The target is an SXP/RAL-2 family protein from the hookworm Ancylostoma, containing an Ani s 5-like cation-binding domain: MFLLLLYTAIVGVAICRPQMGTHMNASFPSGELSEEELQEYCSFMKIIRDTAMTKDQKLEKVRAMLANESAEETKEALEQTQLAIDLNDFLMDQAKNASPKVKEAIFKIYDLLCDATFLKKTPEQKVAEIEAVVNNLNDSEKKELEQLDEVSKKKAKELGIELPSQITKKRR

The starting design is a 69-residue, three-helix minibinder: SKEFEEFLRKNDERAEEIEEAKKNNKDSEEFRRLKIEYLQFWDEESGPFRKKYKIFFFIFYFLLPFLLF

This is the structural model for those sequences.
């Protein structure tokens, strides 16, 4: 949650783009992503999660995806990409050190989030599938998952991630 | 932009509601309903911003599990 709100505040700093927001964007009520958006998302995630690439190699591939952006927009996107790489490495390390059933649950949830079929599902279907994964855990395992969530929030604060309410109130 | 700032304000309000419901009772129908409504809000309102802020929205989808636990 806090990581999501921090990224929202970071995007707010990229005000240099005019508000050319399009009313034509077909955000369907069921939450469908366009085929183009799915392809771009899957390409980005393949890069971030690739264990055979160095960080510099990942950044260079993302730079190639941004060839049509300004130098300033590219700089901001690569800074965000660096954070995504570091966060992915941290989260994967947390998952590898978890108990077998909790590890399985975490990897299954992240596999869903990289699955185009899942990404096309409705909000109700997405929530139900994630809840089903968590509900296969016993009470002790659910508590372990909650503790991993808390560790992840603490790591985000250590990386300098601010609570969105503080950032929002200080905007000028 | 004013439109993006309003989107962020709504996002912050919904995130606070979800965290409060989770603290009160994470097995509640209210917590589940708020999660579904949050994803619906993104589906319905994020579209104008997804093309401008592609990497940000990619990272958002990567971080989604922290909201849904």
């Amino acid at each position: 949650m806090f990581l999501l709100l921090l990224y929202t505040a970071i995007v707010g700093v990229a005000i240099c783009r005019p508000q050319m927001g399009t009313h034509m964007n077909a955000s369907f009520p069921s939450g469908e992503l366009s085929e183009e958006e799915l392809q771009e998302y899957c390409s980005f995630m393949k890069i971030i999660r690739d264990t055979a690439m160095t960080k510099d190699q990942k950044l260079e591939k993302v730079r190639a995806m941004l060839a049509n952006e300004s130098a300033e927009e590219t700089k901001e996107a690569l800074e965000q990409t660096q954070l995504a790489i570091d966060l992915n490495d941290f989260l994967m390390d947390q998952a590898k050190n978890a108990s077998p059933k909790v590890k399985e649950a975490i990897f299954k949830i992240y596999d869903l989030l990289c699955d185009a079929t899942f990404l096309k599902k409705t909000p109700e279907q997405k929530v139900a599938e994630i809840e089903a994964v968590v509900n296969n855990l016993n009470d002790s395992e659910k508590k372990e998952l909650e503790q991993l969530d808390e560790v992840s929030k603490k790591k985000a604060k250590e990386l300098g991630i601010e609570l969105p309410s503080q950032i929002t109130k200080k905007r000028r | 932009s004013k439109e993006f700032e309003e989107f962020l304000r709504k996002n912050d309000e919904r995130a606070e509601e979800i965290e409060e419901a989770k603290k009160n009772n994470k097995d509640s129908e209210e917590f589940r309903r708020l999660k579904i409504e949050y994803l619906q809000f993104w589906d319905e309102e994020s579209g104008p911003f997804r093309k401008k802020y592609k990497i940000f929205f990619f990272i958002f989808y990567f971080l989604l599990p922290f909201l849904l636990f």

The site is mostly helical. Binder helix 3 lies along a largely nonpolar surface that includes target Tyr41, Phe44, Met45, Leu87, Ile109 and Leu113. Helix 2 meets the target around Pro123 to Glu131, and helix 1 faces its Asp149 and Lys153. All structures and outcomes here come from computation, and no affinity has been measured. Each variant is compared with the parent, the best design up to that point.

## Variant 1: positions 53 and 55

Histidine in place of Tyr53 and phenylalanine in place of Ile55 are predicted to improve binding. Neither residue at loop position 53 holds a steady contact. On helix 3, Ile55 lay against target Phe44, Leu66 and Ala77, while Phe55 meets only Phe44 in a shifted pose. Aromatic pairing may help, though the contacts do not clearly explain the gain. Both mutations carry forward.

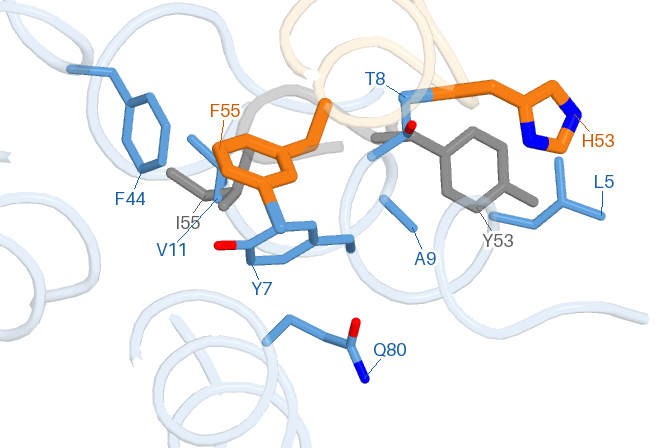
Phe55 and His53 with target Tyr7, Phe44 and Gln80; in close-ups, old side chains are gray, new ones orange and target residues blue. Throughout, dashed lines are the polar contacts of just the one model drawn; some don't hold up in repeat predictions, and the text doesn't count them.

## Variant 2: positions 32 and 54

With alanine in place of Arg32 and arginine in place of Lys54, computed binding goes down sharply. Helix 2 loses Arg32's salt bridge to target Glu131. Arg54 keeps the bridge to target Glu40 and adds one to Glu69, so the lost Arg32 pairing is the likelier cause. The parent stays.

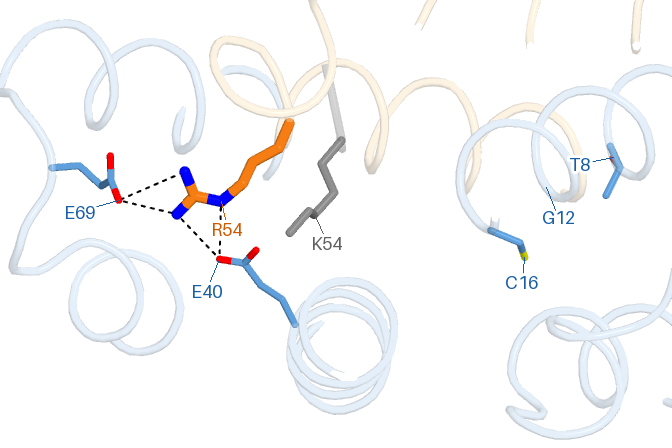
Arginine in place of Lys54, with target Glu40 and Glu69.

## Variant 3: positions 58 and 67

Methionine in place of Phe58, with valine in place of Leu67, makes a better predicted binder. Met58 retains target Glu40 and Tyr41 and also reaches Phe44 and Met65, perhaps because a flexible chain fits where a ring cannot. Val67 only grazes the target. As the pose shifts, binder Tyr61 gains target Met45 and a hydrogen bond to the Leu113 backbone. This becomes the parent.

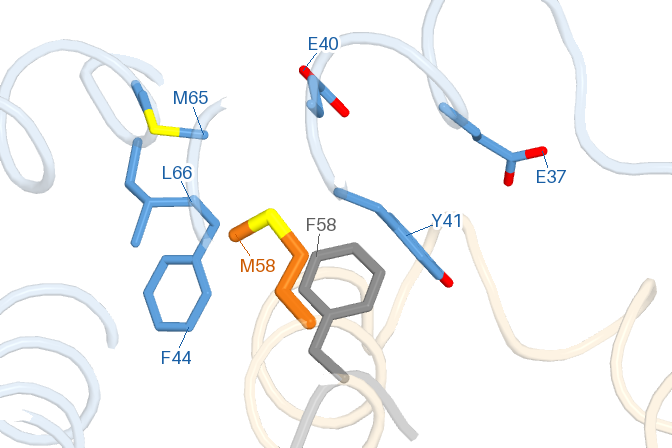
Methionine in place of Phe58, with target Glu40, Tyr41, Phe44 and Met65.

## Variant 4: positions 40 and 61

A variant with alanine in place of Gln40 and glutamate in place of Tyr61 is predicted to bind much worse. Tyr61 covered target Tyr41, Met45, Leu113 and Leu119, but Glu61 keeps only Tyr41. A carboxylate probably suits this greasy patch badly. Ala40 also largely lets go of target Pro123. Neither mutation is kept.

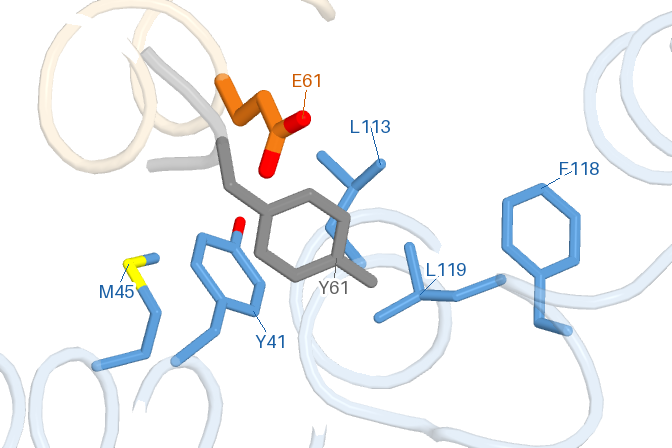
Glutamate in place of Tyr61, with target Tyr41, Met45, Leu113 and Leu119.

## Variant 5: positions 16, 61 and 66

Tyrosine in place of Glu16, isoleucine in place of Tyr61 and tryptophan in place of Phe66 together impair predicted binding. Position 16 has no stable contact either way, and Ile61 holds only target Tyr41. Trp66 trades target Phe2, Leu87 and Ser152 for Leu91, Asp149 and a hydrogen bond to Tyr110, which apparently does not offset the lost packing. The variant is dropped.

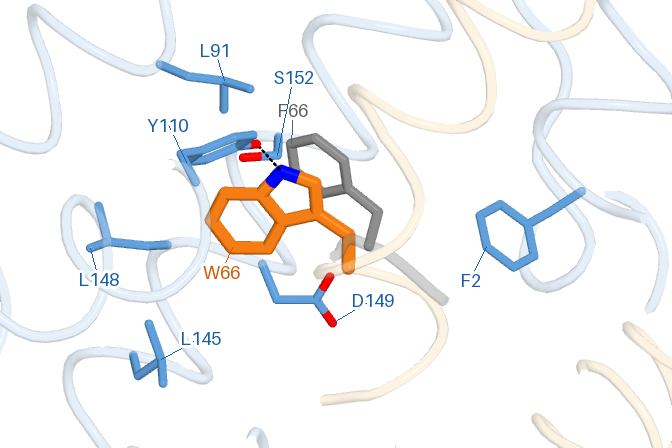
Tryptophan in place of Phe66, with target Leu91, Tyr110 and Asp149.

## Variant 6: positions 4 and 8

Computed binding goes down with methionine in place of Phe4 and isoleucine in place of Leu8. Their own contacts on helix 1 explain little: position 4 has none, and position 8 still meets target Tyr7. The effect may be indirect, since the pose moves and binder Met58, Ile59 and Tyr61 lose interactions. The parent is unchanged.

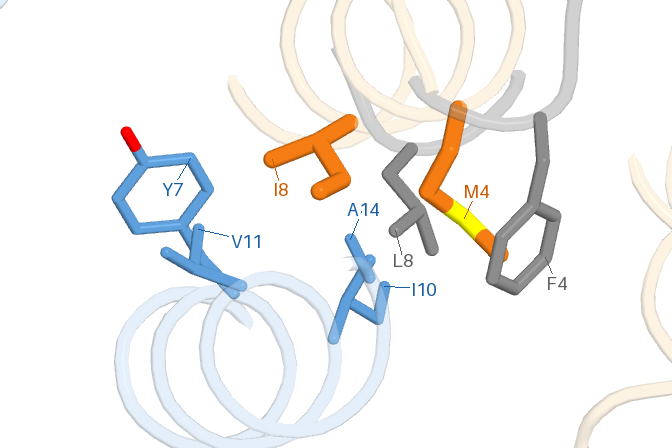
Ile8 and Met4 with target Tyr7, Ile10 and Val11.

## Variant 7: positions 39, 56 and 63

Histidine in place of Leu39, isoleucine in place of Phe56 and histidine in place of Leu63 give a far poorer predicted binder. His39 keeps target Pro123 but loses Lys126, and position 56 leaves target Ile10. Position 63 is only loosely engaged before and after. Polar rings may be poor substitutes for the leucines, but the three effects cannot be separated. All are discarded.

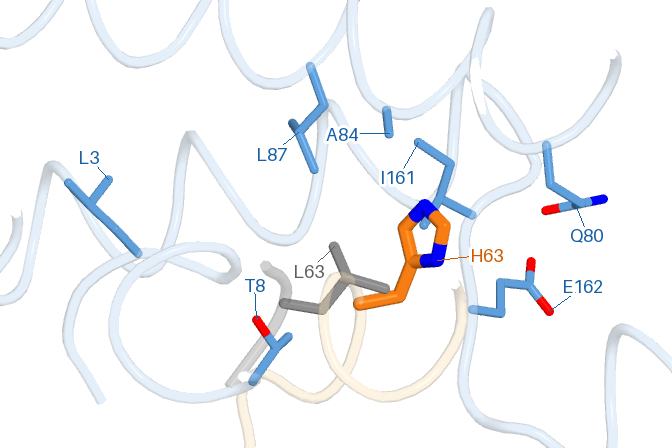
Histidine in place of Leu63, with target Leu3, Thr8 and Leu87.

## Variant 8: positions 56 and 62

Serine in place of Phe56 and tyrosine in place of Phe62 are predicted to impair binding. Phe62 sat among target Met45, Ile48, Ala84, Asn88 and Tyr110. Tyr62 hydrogen-bonds to Asn88 but loses Ala84 and the bond from its backbone to Tyr110, so the hydroxyl may disturb a snug fit. Ser56 also gives up target Ile10. Both phenylalanines stay.

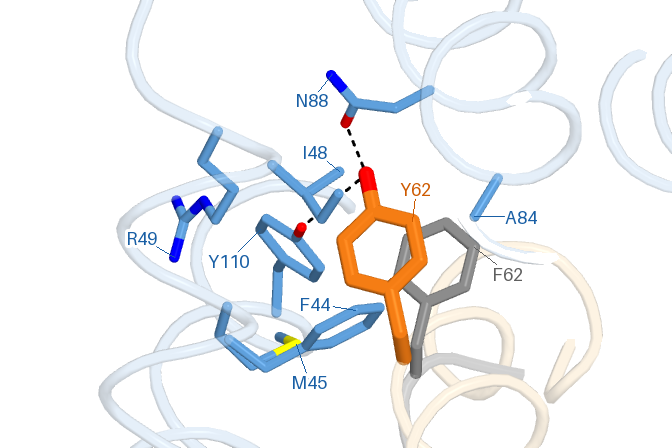
Tyrosine in place of Phe62, with target Met45, Ile48, Asn88 and Tyr110.

## Variant 9: positions 55, 61 and 67

With isoleucine in place of Phe55, proline in place of Tyr61 and isoleucine in place of Val67, the design is predicted to bind worse. In this parent, Phe55 spans target Phe44, Leu66, Ala77, Gln80 and Thr81, of which Ile55 retains just Gln80. Pro61 holds only target Tyr41 and may distort helix 3. Ile67 picks up target Pro164, but the set is not kept.

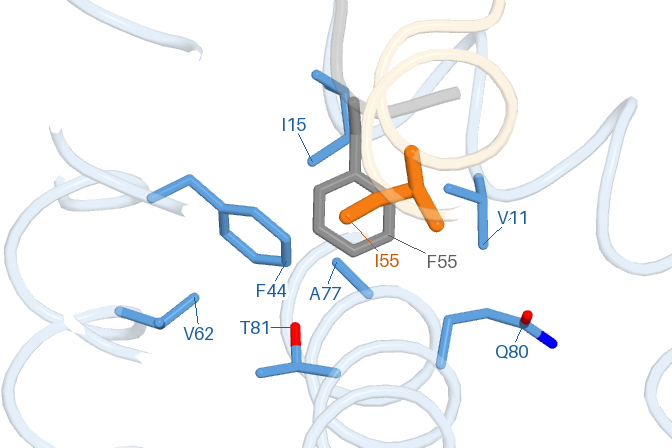
Isoleucine in place of Phe55, with target Phe44, Ala77, Gln80 and Thr81.

## Variant 10: positions 3 and 40

Methionine in place of Glu3 and histidine in place of Gln40 leave computed binding about level. Position 3 stays off the target. His40 still rests on target Pro123 and adds a hydrogen bond to Glu124, suggesting that either polar side chain serves here. The parent is retained.

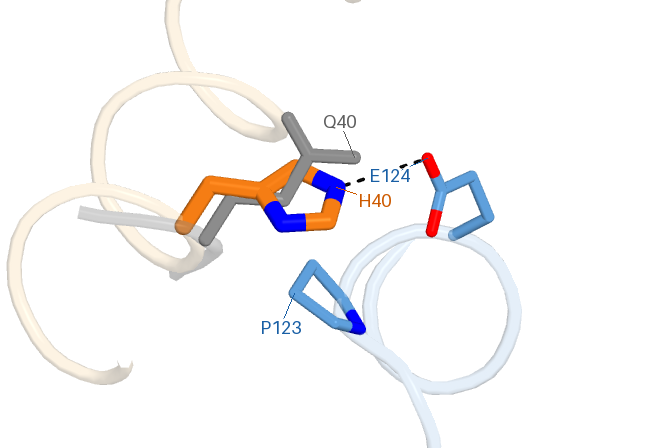
Histidine in place of Gln40, with target Pro123 and Glu124.

## Variant 11: positions 44 and 69

Computed binding goes up with isoleucine in place of Glu44 and leucine in place of Phe69. Position 44 only brushes the target in either form, and the terminal Leu69 keeps target Ile109 while losing Ile130 and Val134. The gain may instead come from helix 1, where binder Asp12 now hydrogen-bonds to the target's Ile167 backbone and binder Glu16 pairs with target Lys169. Both mutations join the parent.

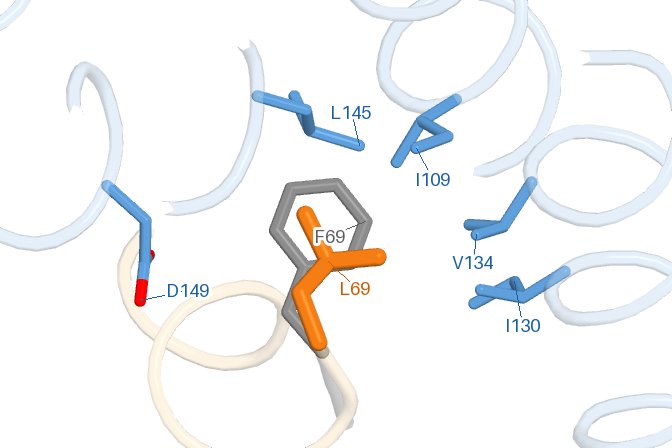
Leucine in place of Phe69, with target Ile109, Ile130 and Val134.

## Variant 12: positions 64 and 66

Glutamate in place of Leu64 and leucine in place of Phe66 are predicted to impair binding severely. Glu64 forms a new salt bridge with target Lys126, but position 66 moves from target Leu87, Ser152 and Lys153 to Leu3 and Leu113. Helix 1 also loses its links to target Lys153 and Ile167. The phenyl ring may help fix the pose, and the parent stands.

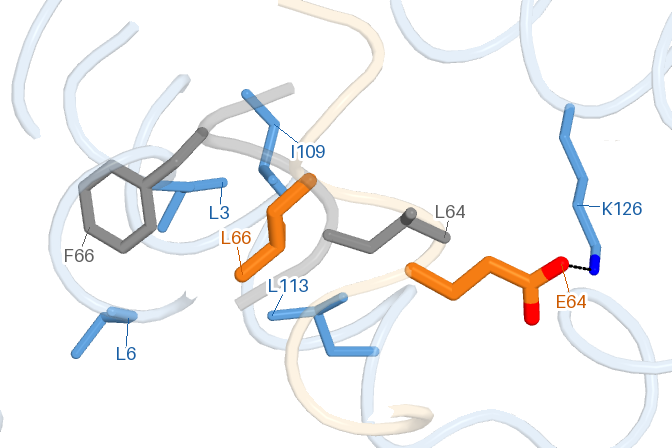
Leu66 and Glu64 with target Leu3, Leu113 and Lys126, the old binder overlaid on the new pose.

## Variant 13: positions 8 and 54

Lysine in place of Leu8 and arginine in place of Lys54 make little difference to predicted binding. Arg54 bridges target Glu40 and Glu69 and hydrogen-bonds to the Met65 backbone. Meanwhile, position 8 and binder Asp12 lose interactions with target Ile167, so gains and losses may cancel. Neither mutation carries forward.

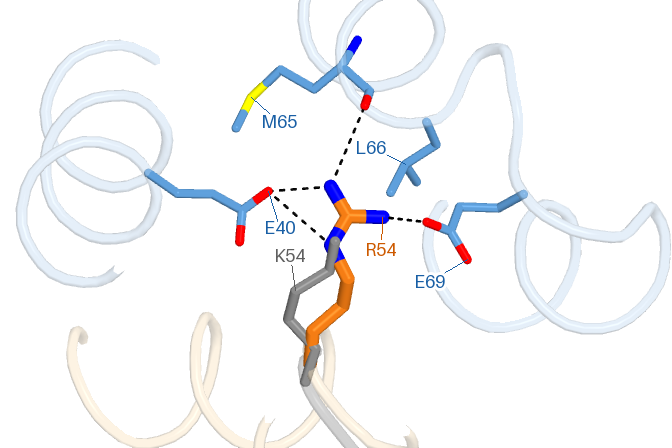
Arginine in place of Lys54, with target Glu40, Met65 and Glu69.

## Variant 14: positions 53 and 65

The design with lysine in place of His53 and aspartate in place of Pro65 is a much poorer predicted binder. Lys53 exchanges target Ile10 for a salt bridge to Glu69. Pro65 nestled against target Ile109, Tyr110 and Leu113, whereas Asp65 leaves them as the binder shifts, plausibly because a charge is costly to bury there. The parent remains.

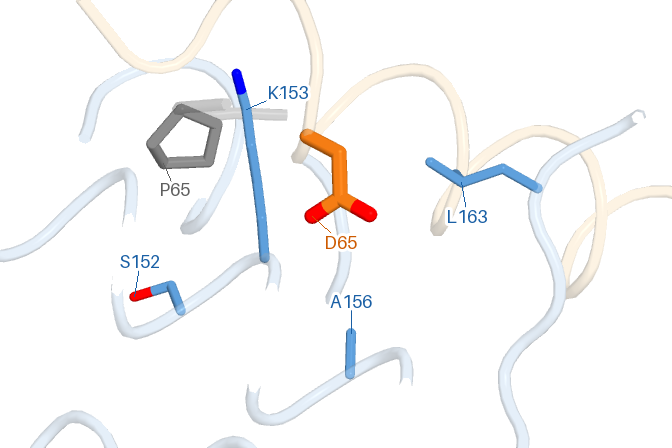
Aspartate in place of Pro65, with target Lys153 and Leu163, the old binder overlaid on the new pose.

## Variant 15: positions 26, 52 and 59

With aspartate in place of Lys26, tyrosine in place of Lys52 and asparagine in place of Ile59, computed binding drops steeply. Charge reversal at loop position 26 removes the salt bridge to target Glu146. Tyr52 lacks the lysine's hydrogen bond to the target's Ala14 backbone, and polar Asn59 keeps target Phe44 but loses Gln80. Any of these could contribute, and none is kept.

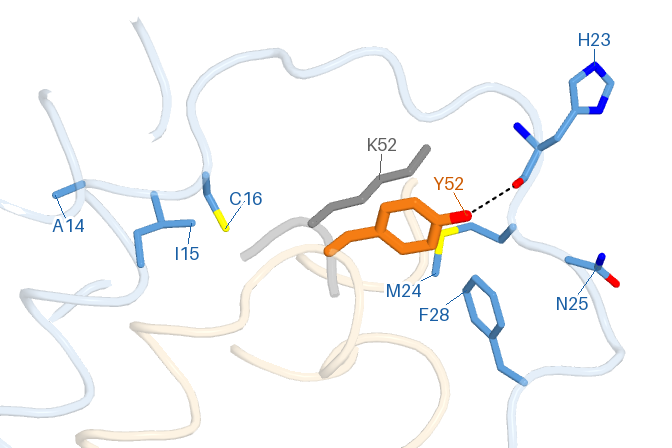
Tyrosine in place of Lys52, with target Ala14, Ile15 and Cys16.

## Variant 16: positions 4 and 69

Methionine in place of Phe4, paired with lysine in place of Leu69, is predicted to bind far worse. Position 4 still meets target Ile10. Lys69 keeps target Ile109, adds Leu145 and bridges to Asp149, yet helix 1 loses its bonds to target Ile167 and Lys169. A charge beside nonpolar residues may be costly, though Met4 also featured in the setback of variant 6. The parent stays.

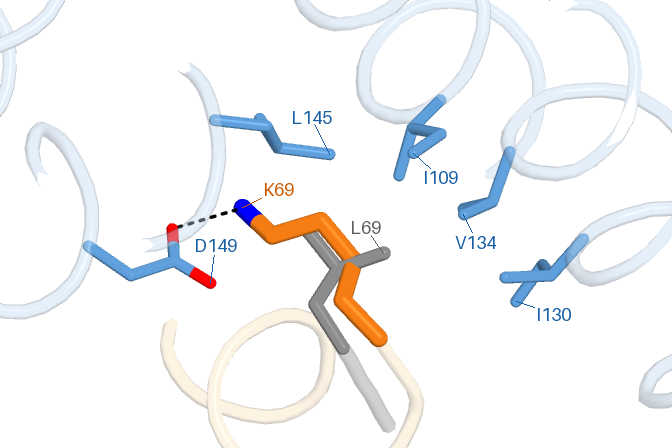
Lysine in place of Leu69, with target Ile109, Leu145 and Asp149.

## Variant 17: positions 54, 59 and 60

Arginine in place of Lys54, methionine in place of Ile59 and glutamine in place of Phe60 yield a better predicted binder. Arg54 again joins target Glu40, Glu69 and the Met65 backbone. Met59 moves from target Phe44 and Gln80 to Ala84 and Ile161, while Gln60 loosens contact with target Pro164 and Ile167. Arg54 has now accompanied a loss, a tie and a gain, so it cannot take sole credit. All three carry forward.

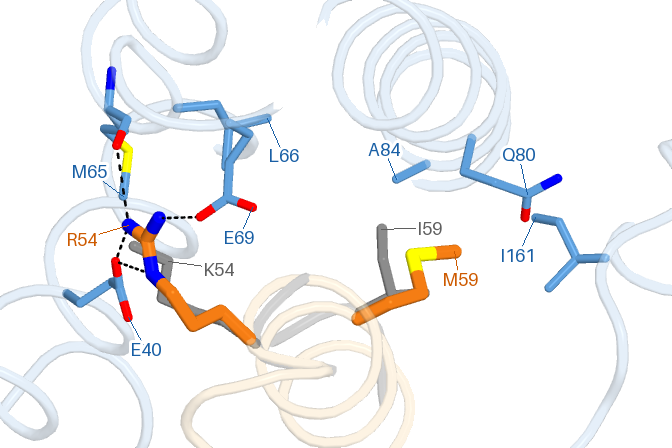
Met59 and Arg54 with target Glu40, Glu69, Ala84 and Ile161.

## Variant 18: positions 5 and 61

Predicted binding is essentially unchanged with histidine in place of Glu5 and valine in place of Tyr61. His5 gains target Thr168. Val61 loses target Leu119 and the backbone hydrogen bond but keeps Tyr41, Met45 and Leu113, unlike the earlier replacements. Covering that patch may matter more than the ring itself. The parent is kept.

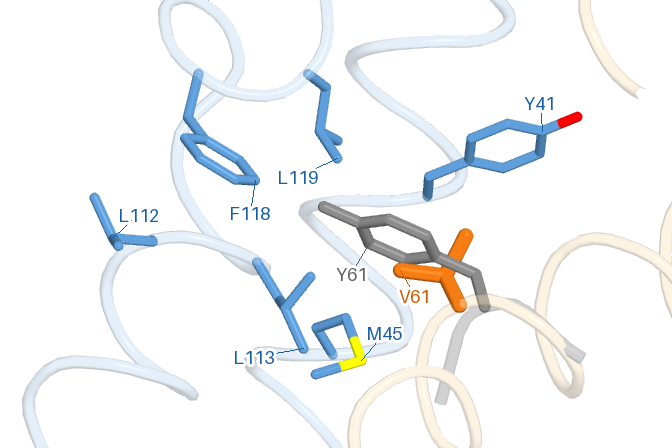
Valine in place of Tyr61, with target Tyr41, Met45 and Leu113.

## The resulting design

Variant 17 is the best overall, combining its mutations with those of variants 1, 3 and 11. Its interface is confidently modelled, and it is predicted to bind far better than the start: SKEFEEFLRKNDERAEEIEEAKKNNKDSEEFRRLKIEYLQFWDIESGPFRKKHRFFFMMQYFLLPFVLL

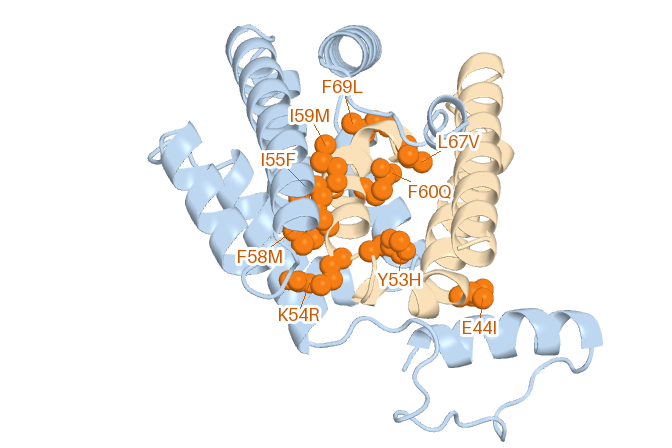
The final complex, with the target pale blue, the binder pale orange and side chains that differ from the start as orange spheres.

## What the target wants

Mutations always came in groups, so preferences at single positions are inferences. The predictions favor a nonpolar face on binder helix 3: Phe55 and Met58 against target Phe44, Met59 by Ala84, Phe62 by Met45 and Ile48, Pro65 and Leu69 on Ile109, and Phe66 by Leu87. Binder position 61 needs to cover target Tyr41, Met45 and Leu113, as tyrosine or valine can.

Around this core, they favor binder Lys26, Arg32 and a basic residue at 54, facing target Glu146, Glu131 and Glu40 respectively. Binder Leu39 and a glutamine or histidine at 40 rest on target Pro123, while binder Asp12 and Glu16 hold the target's Ile167 to Lys169.

The predictions argue against charges at binder positions 61, 65 and 69, against replacing Phe62 or Phe66, and against removing the outer salt bridges. A new polar contact is no guarantee, since several variants gain one and still bind worse in the models.